# Redesigning a minibinder against an anti-sigma factor antagonist

The target is an anti-sigma factor antagonist from Rubrobacter xylanophilus.

Target sequence: MGILKVREEPGEVVVVGCEPGTALDAANSGELRERAGELLGRSSNLVFDMGGVTFLDSSAIGALVGLMRAARESGGDVRLARVGRDVRTIFELTRLDSVFGIYPSVAEAVRSFTESPGR

Starting binder sequence: SEFDLDEAIEYLRRLLAELESGEIDAEKLSFEEKLSILTKVMRILREARRQPGGDPEKRREILGLIAEIIHAVFGEEAMRKFVRRFMGRQ

The two are predicted to dock like this:
């Protein structure tokens, strides 16, 4: 079984999360790349709930950026919710926080697609 | 047992020395290479903080070494952001 949990929200938004306590890295981020087509087939408006994610390495970040680019090519976006301190620091130091929309809650991230539809 | 503060310090010291000597030329690193360095040192910090009973002096040294590495790779502004978040009140 994989590490990703997927659910659909009203308004054609798909929320992707992980098992609590997950460190996303090269050992498991391949699932995100492998399932990108499935996720985008459900919706190009994706929320990644980071609430279960304790750490990201460069492979996982690459997978997230790849998914975001593919979503934008389809007219949507990938937005992030509940990003923890360590992950937020990595994003801020690399300026990836200017590339992703980041929200304190899943509900706010989902609602953001009403206010600022994909690029 | 799997994570050792002394080994982490030695690794960080070696990496910093390579950056300072020019054996790793920070100006020629790609974004992906810089990201790899950052996530690796942040993983070390996370593991050092998770060790129950870990030596506070060694944890402080790890923080200082990481700040210097961030300075060498990403510059002073990035280093100051790291220091404010992990080494002081903000």
């Amino acid at each position: 079984m994989g590490i990703l949990k997927v659910r659909e929200e009203p308004g054609e938004v798909v929320v992707v999360g992980c098992e609590p306590g997950t460190a996303l890295d090269a050992a498991n981020s391949g699932e995100l790349r492998e399932r990108a087509g499935e996720l985008l087939g459900r919706s190009s408006n994706l929320v990644f709930d980071m609430g279960g994610v304790t750490f990201l390495d460069s492979s996982a970040i690459g997978a997230l950026v790849g998914l975001m680019r593919a979503a934008r090519e389809s007219g949507g976006d990938v937005r992030l919710a509940r990003v923890g301190r360590d992950v937020r620091t990595i994003f801020e130091l690399t300026r990836l926080d200017s590339v992703f929309g980041i929200y304190p809650s899943v509900a706010e991230a989902v609602r953001s697609f009403t206010e600022s539809p994909g690029r | 047992s799997e994570f050792d503060l002394d080994e982490a310090i030695e690794y960080l010291r070696r990496l910093l020395a390579e950056l300072e000597s020019g054996e790793i030329d920070a100006e020629k690193l790609s974004f992906e290479e810089k990201l790899s360095i950052l996530t690796k040192v942040m993983r070390i910090l996370r593991e050092a903080r998770r060790q129950p009973g870990g030596d506070p002096e060694k944890r402080r040294e790890i923080l200082g070494l990481i700040a210097e590495i961030i300075h060498a790779v990403f510059g002073e502004e990035a280093m100051r952001k790291f220091v404010r978040r992990f080494m002081g009140r903000q």

The structures and outcomes below are computed, not measured, so experiments could tell a different story.

## Helix 4 and the polar side of helix 2

Q: The binder's Glu77 sits on helix 4, at the margin of the interface near the target's Arg95. What does aspartate in place of Glu77 do?

A: Predicted affinity is essentially unchanged, so the starting design remains the best design so far. Glu77 only grazes the target's Arg95, and Asp77 has no lasting contact at all. Aspartate keeps the negative charge on a shorter side chain, and there was probably little interaction here to lose.

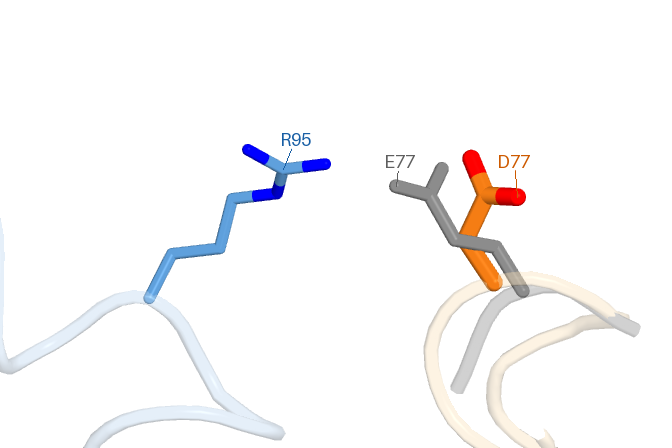
Aspartate (orange) in place of the binder's Glu77 (gray), with the target's Arg95 in blue. These views use one predicted model apiece and draw its polar contacts as dashes; the text goes by what most predictions agree on, which may be fewer bonds.

Q: Two mutations come together: lysine in place of Arg49 on helix 2, and valine in place of Phe74 on helix 3. How does this design compare?

A: Predicted affinity falls, and the best design so far stays as it was. Arg49 forms a salt bridge with the target's Asp86 while lying close to the like-charged Arg85 of the target. Lys49 keeps only that unfavorable neighbor. Phe74 rests against the target's Thr94, whereas Val74 merely brushes its Leu93. Binder residues Leu38 and Lys81 also lose contacts, with Ile90 and Leu93 respectively, though Leu35 gains one with Thr94. A lost salt bridge and a smaller hydrophobic side chain could each contribute, and this design cannot separate them.

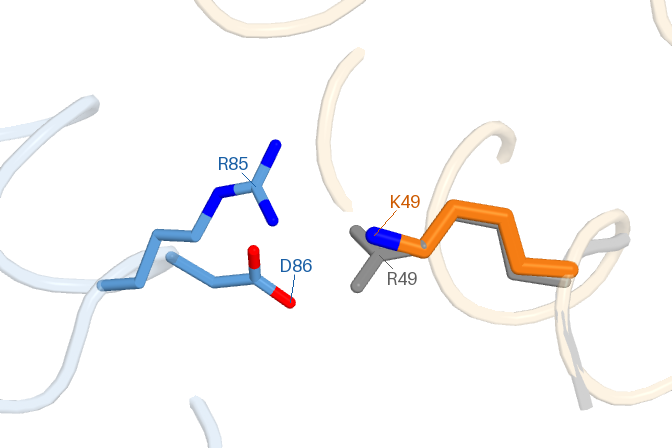
Lysine in place of the binder's Arg49, beside the target's Arg85 and Asp86.

Q: What if histidine replaces Arg46 on helix 2 while tryptophan replaces Phe74 on helix 3?

A: Predicted affinity barely moves, and neither mutation is kept. Arg46 hydrogen-bonds to the target's Thr54 and lies against Thr54 and Phe55. His46 gives up all of this for a hydrogen bond to the target's Asp86. Trp74 still covers Thr94, as Phe74 did, while the binder's Arg85 no longer stacks against the target's Arg85. One polar contact seems to stand in for another at position 46, and an aromatic side chain remains at position 74.

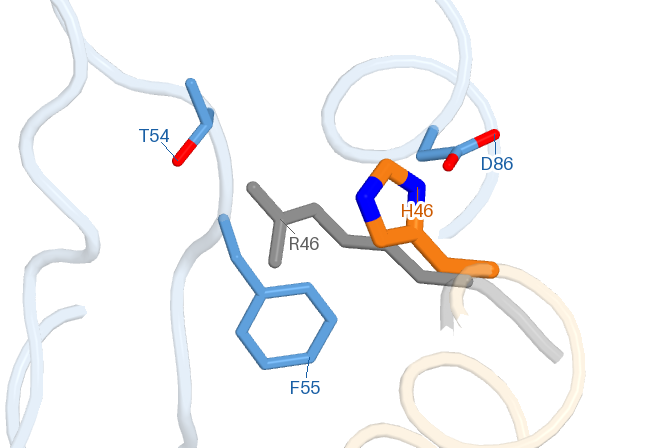
Histidine in place of the binder's Arg46, near the target's Thr54, Phe55 and Asp86.

Q: Phe86 lies on helix 4 against the target's Arg85 and Thr89. How does tryptophan in place of Phe86 fare?

A: It ranks about level with the best design so far, which is retained. Trp86 still contacts the target's Arg85, adds contact with Asp86 and hydrogen-bonds to Thr89. In the same model, the binder's Arg85 loses its own hydrogen bond to Thr89. The gain and the loss may roughly cancel.

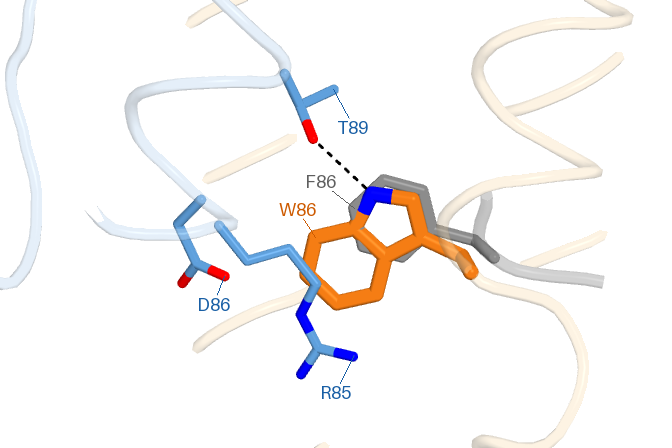
Tryptophan in place of the binder's Phe86, with the target's Arg85, Asp86 and Thr89.

Q: Helix 4 now takes two mutations at once, isoleucine in place of Glu77 and valine in place of Phe86. What happens?

A: Predicted affinity is again about the same, and the design is not carried forward. Neither new side chain holds a steady contact, so Phe86's packing against the target's Arg85 and Thr89 disappears. The binder's Arg85 loses its contacts with those same two residues, and Lys81 leaves Leu93, which Phe82 now touches. The contacts alone do not explain why so much loss costs so little.

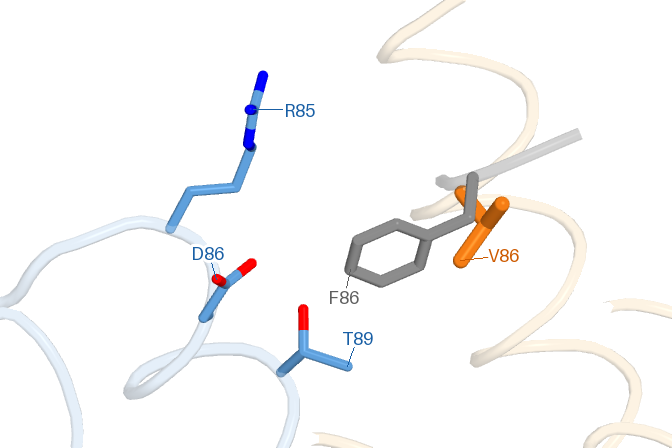
Valine in place of the binder's Phe86, with the target's Arg85, Asp86 and Thr89.

## The face of helix 2 around Leu35 and Thr39

Q: Thr39, midway along helix 2, touches the target's Asp57 and Ile90. What follows from tyrosine in place of Thr39, together with glutamine in place of Phe86 on helix 4?

A: Predicted affinity falls sharply, and both mutations are dropped. Tyr39 reaches Phe55, Leu56 and Ile90 of the target and hydrogen-bonds to the backbone of Leu56, while Gln86 makes no steady contact. Glu32 and Phe31 gain contacts with Ser58 and Ile61, but Met42 loses Ile90, Arg43 loses Phe55 and Arg46 loses its hydrogen bond to Thr54. Tyrosine is much bulkier than threonine and may disturb the neighboring fit, although the pair leaves the blame unsettled.

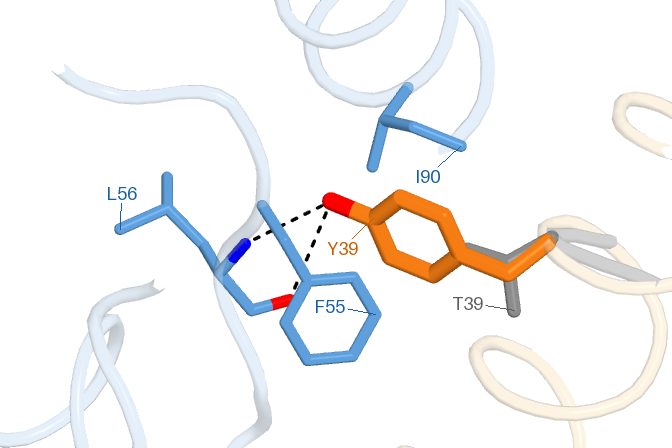
Tyrosine in place of the binder's Thr39, with the old binder laid onto the new pose and the target's Phe55, Leu56 and Ile90 shown.

Q: How does the interface respond to serine in place of Leu35 on helix 2 and tyrosine in place of Arg85 on helix 4?

A: Predicted affinity is far lower, so the best design so far is unchanged. Leu35 nestles against the target's Ser58 and Ile61, but Ser35 only skims Ser58 and Thr94. The binder's Arg85 has a salt bridge with Glu92, a hydrogen bond to Thr89 and packing against the target's Arg85. Tyr85 keeps contact with Thr89 and Glu92, including a hydrogen bond to Glu92, but carries no positive charge to pair with it. Met42 and Phe74 also lose contacts. Lost hydrophobic surface and lost charge pairing are both plausible causes.

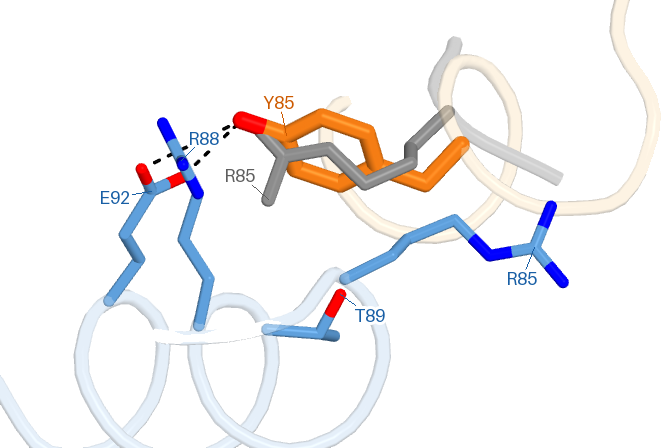
Tyrosine in place of the binder's Arg85, with the target's Arg85, Arg88, Thr89 and Glu92.

Q: Is anything altered by lysine in place of Arg46, on helix 2?

A: Hardly: predicted affinity stays about the same, and arginine remains in the best design so far. Lys46 still lies against the target's Thr54 but loses the hydrogen bond to it and the contact with Phe55. As the positive charge is preserved, this position may simply be undemanding about the rest.

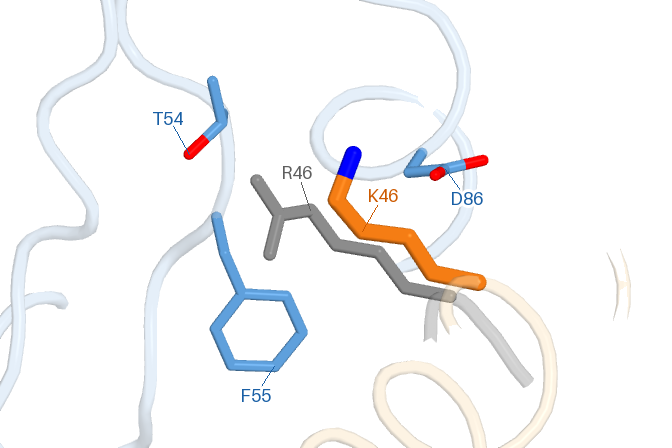
Lysine in place of the binder's Arg46, near the target's Thr54, Phe55 and Asp86.

Q: What does a larger side chain do at position 35, with phenylalanine in place of Leu35 on helix 2 and tyrosine in place of Phe82 on helix 4?

A: Predicted affinity drops by a large margin, and the design is set aside. Phe35 touches more of the target than leucine did: Asp57, Ser58, Ile61, Ile90 and Thr94. Tyr82 only grazes Leu93. New salt bridges join Arg46 to Asp86 and Glu77 to Arg95, yet Thr39 loses Asp57, Met42 loses Thr89, and Arg46 loses its hydrogen bond to Thr54. More contacts do not bring a better prediction here, perhaps because phenylalanine is too large for leucine's place, though Tyr82 may share the effect.

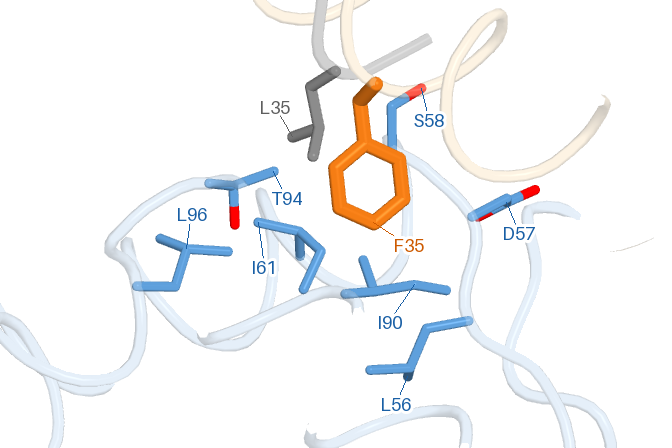
Phenylalanine in place of the binder's Leu35, with the target's Leu56, Asp57, Ser58, Ile61, Ile90, Thr94 and Leu96.

## Helix 2 from Leu38 to Arg49

Q: Position 46 on helix 2 faces the target's Thr54 and Phe55. How does tyrosine in place of Arg46 compare with arginine?

A: Predicted affinity rises, and Tyr46 is carried forward in the new best design so far. Tyr46 rests against Thr54 but lacks arginine's hydrogen bond to it and its contact with Phe55. Elsewhere, the binder's Thr39 gains a hydrogen bond to the backbone of the target's Ser58. An aromatic side chain may suit this spot better than a charged one, but the listed contacts do not clearly account for the gain.

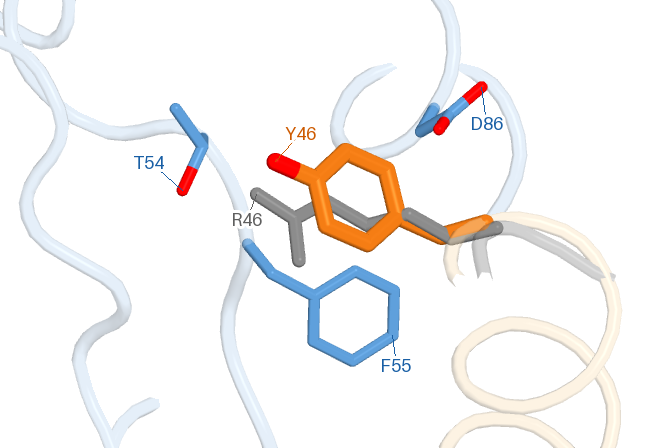
Tyrosine in place of the binder's Arg46, with the target's Thr54, Phe55 and Asp86.

Q: With Tyr46 in place, what comes of alanine in place of Leu38 on helix 2 and lysine in place of Arg85 on helix 4?

A: Predicted affinity is much lower, and the best design so far keeps both original residues. Leu38 covers the target's Ile90 and Leu93, while the binder's Arg85 contacts Arg85, Thr89 and Glu92. The model does not settle on a trustworthy placement for the new design, so its contacts cannot be compared. Alanine offers far less hydrophobic surface than leucine, which may weaken the hold, but the lysine could matter too.

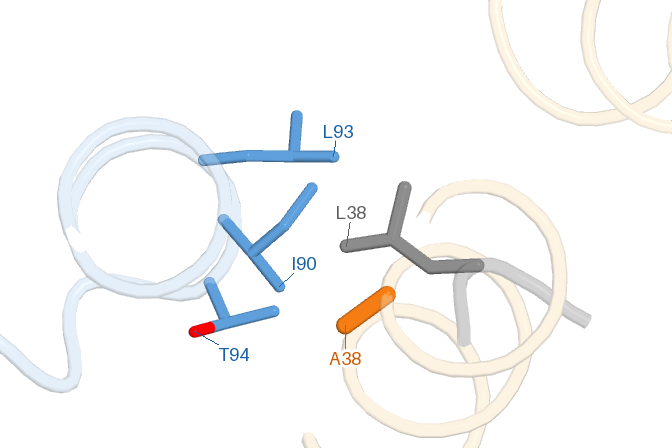
Alanine in place of the binder's Leu38, with the target's Ile90, Leu93 and Thr94.

Q: Two smaller residues enter helix 2: serine in place of Thr39 and glycine in place of Arg43. Does the helix still hold its place?

A: Not well, since predicted affinity falls steeply and the mutations are discarded. Ser39 keeps the hydrogen bond to the backbone of the target's Ser58 and contact with Asp57, but loses Ile90. Gly43 scarcely meets Phe55, which Arg43 had covered. Tyr46 gains Phe55 and the binder's Arg85 gains a salt bridge with Asp86, while Phe31, Leu38 and Met42 each lose a contact. Both replacements remove side-chain bulk, which may loosen the packing, and their separate effects are unknown.

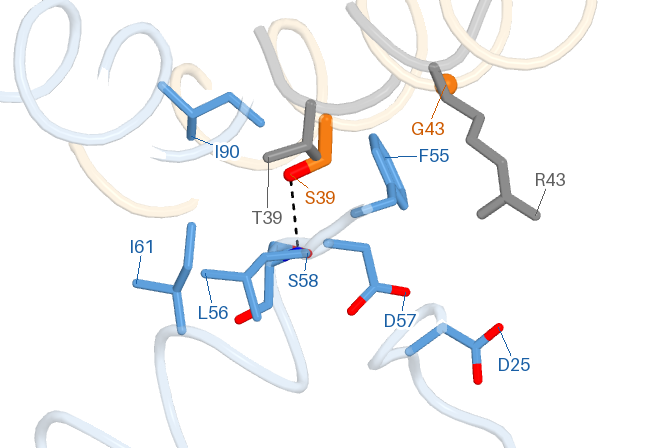
Serine in place of the binder's Thr39 and glycine in place of Arg43, with target residues including Phe55, Asp57, Ser58 and Ile90.

Q: Leu38 and Met42 both lean on the target's Ile90, with Leu38 also reaching Leu93 and Met42 reaching Thr89. How do tyrosine in place of Leu38 and isoleucine in place of Met42 perform together?

A: Predicted affinity is far below that of the best design so far, which stands. No reliable placement emerges from the model, so the new contacts remain unknown. Tyrosine is larger and more polar than leucine, which may not suit this hydrophobic patch, but the change at Met42 cannot be excluded as a cause.

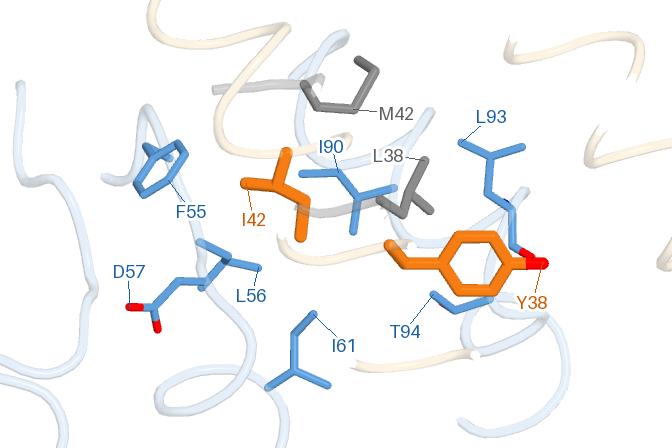
Tyrosine in place of the binder's Leu38 and isoleucine in place of Met42, with target residues including Ile90, Leu93 and Thr94.

Q: The binder's Arg49 sits on helix 2 between the target's Arg85 and Asp86. What if its charge is reversed, with glutamate in place of Arg49?

A: Predicted affinity stays about level, and arginine is retained. Arg49 pairs with Asp86 and sits near the like-charged Arg85. Glu49 does the reverse, pairing with Arg85 and sitting near Asp86. One attraction and one repulsion remain either way, which may explain the balance.

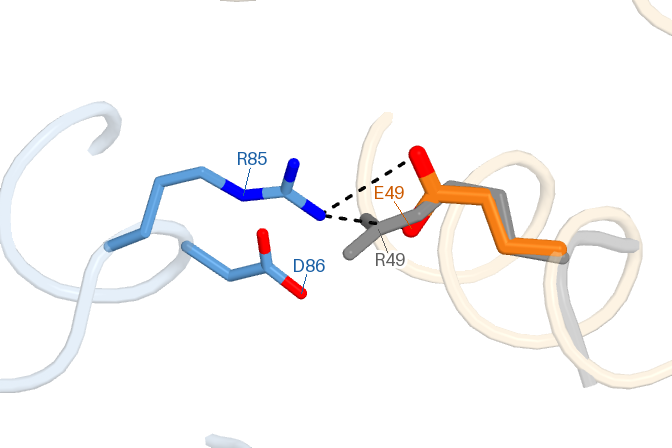
Glutamate in place of the binder's Arg49, between the target's Arg85 and Asp86.

## Hydrophobic anchors and the Asp86 side

Q: Near the start of helix 2, Phe31 covers the target's Thr94 and Leu96, and Leu35 covers Ser58 and Ile61. What do leucine in place of Phe31 and valine in place of Leu35 do?

A: They lower predicted affinity greatly, and neither is kept. The model gives no dependable placement, so no new contacts can be read from it. Both replacements are hydrophobic but smaller, which suggests that filling the space matters as well as avoiding water. Which of the two matters more is not resolved.

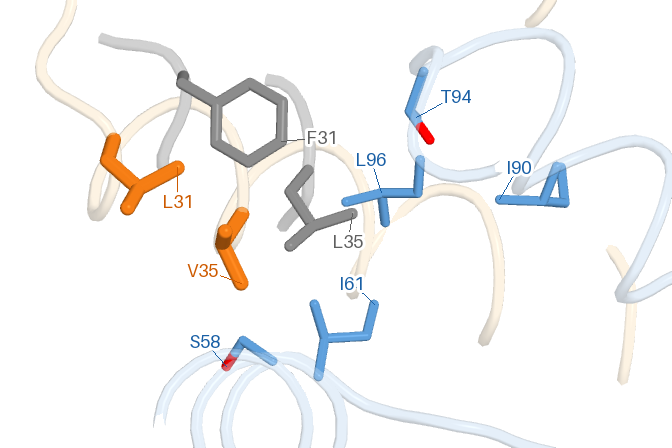
Leucine in place of the binder's Phe31 and valine in place of Leu35, with the target's Ser58, Ile61, Ile90, Thr94 and Leu96.

Q: What becomes of the helix 3 and helix 4 contacts with leucine in place of Phe74 and glycine in place of Ala78?

A: Predicted affinity is much reduced, leaving the best design so far untouched. Leu74 shifts from the target's Thr94 to Leu93, while Gly78 grazes Leu93 just as Ala78 did. Leu38 loses both Ile90 and Leu93, and Lys81 leaves Leu93 to sit near the like-charged Arg95. Losing the aromatic ring at position 74 may unsettle this patch, but glycine can also make a helix more flexible, so the cause stays open.

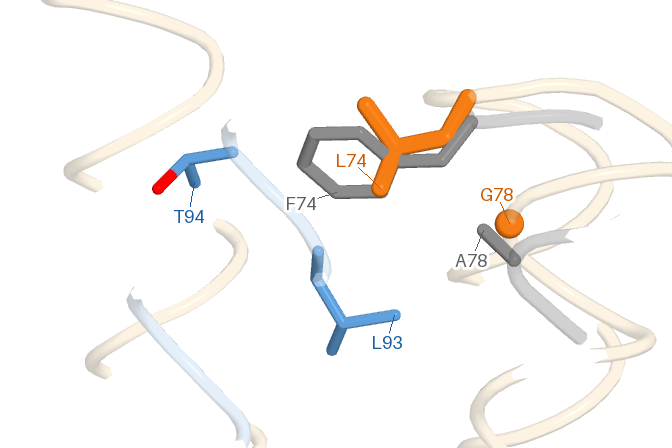
Leucine in place of the binder's Phe74 and glycine in place of Ala78, with the target's Leu93 and Thr94.

Q: How does the design fare with phenylalanine in place of Leu38 on helix 2 and lysine in place of Arg85 on helix 4?

A: Badly by the model's estimate: predicted affinity is far lower, and both mutations are left behind. Phe38 keeps Ile90 and Leu93 and adds Thr94. Lys85 keeps the salt bridge with Glu92 and touches Thr89, but loses the hydrogen bond to Thr89 and the contact with the target's Arg85. Phe31, Thr39 and Met42 each lose a contact as well. The larger ring at position 38 may crowd its neighbors, though the lysine is an equally open suspect.

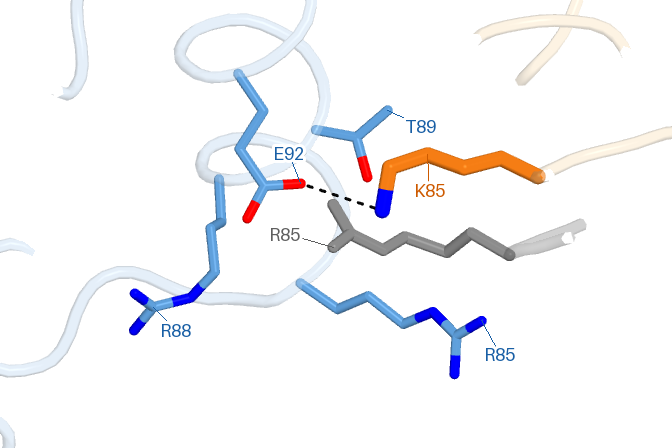
Lysine in place of the binder's Arg85, with the target's Arg85, Arg88, Thr89 and Glu92.

Q: What does a charged side chain do in the hydrophobic stretch of helix 2, with glutamate in place of Leu35 as the only mutation?

A: Predicted affinity is lower, and leucine stays. Glu35 still touches the target's Ile61 and adds Thr94, but loses Ser58. Phe31 lets go of Leu96 and Phe74 of Thr94, despite a new salt bridge between Arg43 and Asp25 and new contacts from Tyr46 and Phe86. A negative charge is probably a poor match for the hydrophobic surroundings, and here no second mutation shares the responsibility.

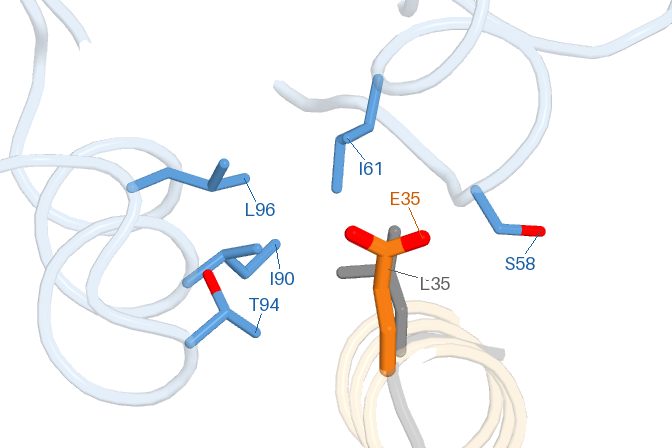
Glutamate in place of the binder's Leu35, with the target's Ser58, Ile61, Ile90, Thr94 and Leu96.

Q: Leu45 on helix 2 has no steady contact with the target, while Phe86 on helix 4 covers Arg85 and Thr89. What do glutamine in place of Leu45 and tyrosine in place of Phe86 bring?

A: Predicted affinity is higher, and both mutations join Tyr46 in the new best design so far. Gln45 hydrogen-bonds to the target's Asp86. Tyr86 keeps phenylalanine's packing and adds hydrogen bonds to Asp86 and Thr89, although Thr39 loses its bond to the backbone of Ser58. Polar groups near the charged Asp86 may help, but the two contributions are not separated.

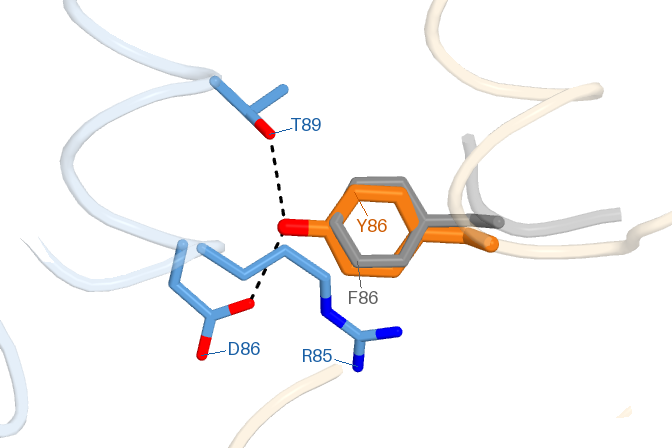
Tyrosine in place of the binder's Phe86, with the target's Arg85, Asp86 and Thr89.

The overall best design therefore carries Gln45, Tyr46 and Tyr86, and its predicted affinity is higher than that of the starting design.

Final binder sequence: SEFDLDEAIEYLRRLLAELESGEIDAEKLSFEEKLSILTKVMRIQYEARRQPGGDPEKRREILGLIAEIIHAVFGEEAMRKFVRRYMGRQ

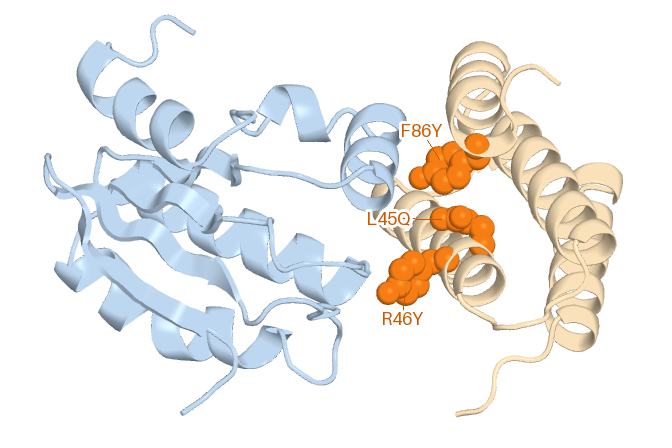
The whole final complex, with the target in pale blue, the binder in pale orange and the side chains that differ from the start as orange spheres.

## What this target wants from a binder

The predictions favor a hydrophobic face on helix 2. Leucine is the best choice tried at position 35, against Ser58 and Ile61 of the target: glutamate alone lowers predicted affinity, and serine, phenylalanine and valine do poorly in paired designs. Leucine is also favored at position 38, against Ile90 and Leu93, though alanine, tyrosine and phenylalanine were all tested alongside other mutations. Phe31, Thr39 and Met42 complete this face, and they too are best left alone on present evidence.

At position 74 an aromatic side chain looks safest, since tryptophan holds level while designs with valine or leucine fall. On helix 4, Arg85 is worth keeping for its contacts with Thr89 and Glu92, with the caution that its replacements never appear alone.

The surroundings of the target's Asp86 accept more variety. Tyrosine is favored at position 46, although it makes no steady contact in the final model. Gln45 and Tyr86 are favored as a pair that hydrogen-bonds to Asp86. Position 49 tolerates either charge, and position 77 seems to matter little. What to avoid is a charge at position 35, and, more tentatively, a change of size along the hydrophobic face, even one that adds contacts.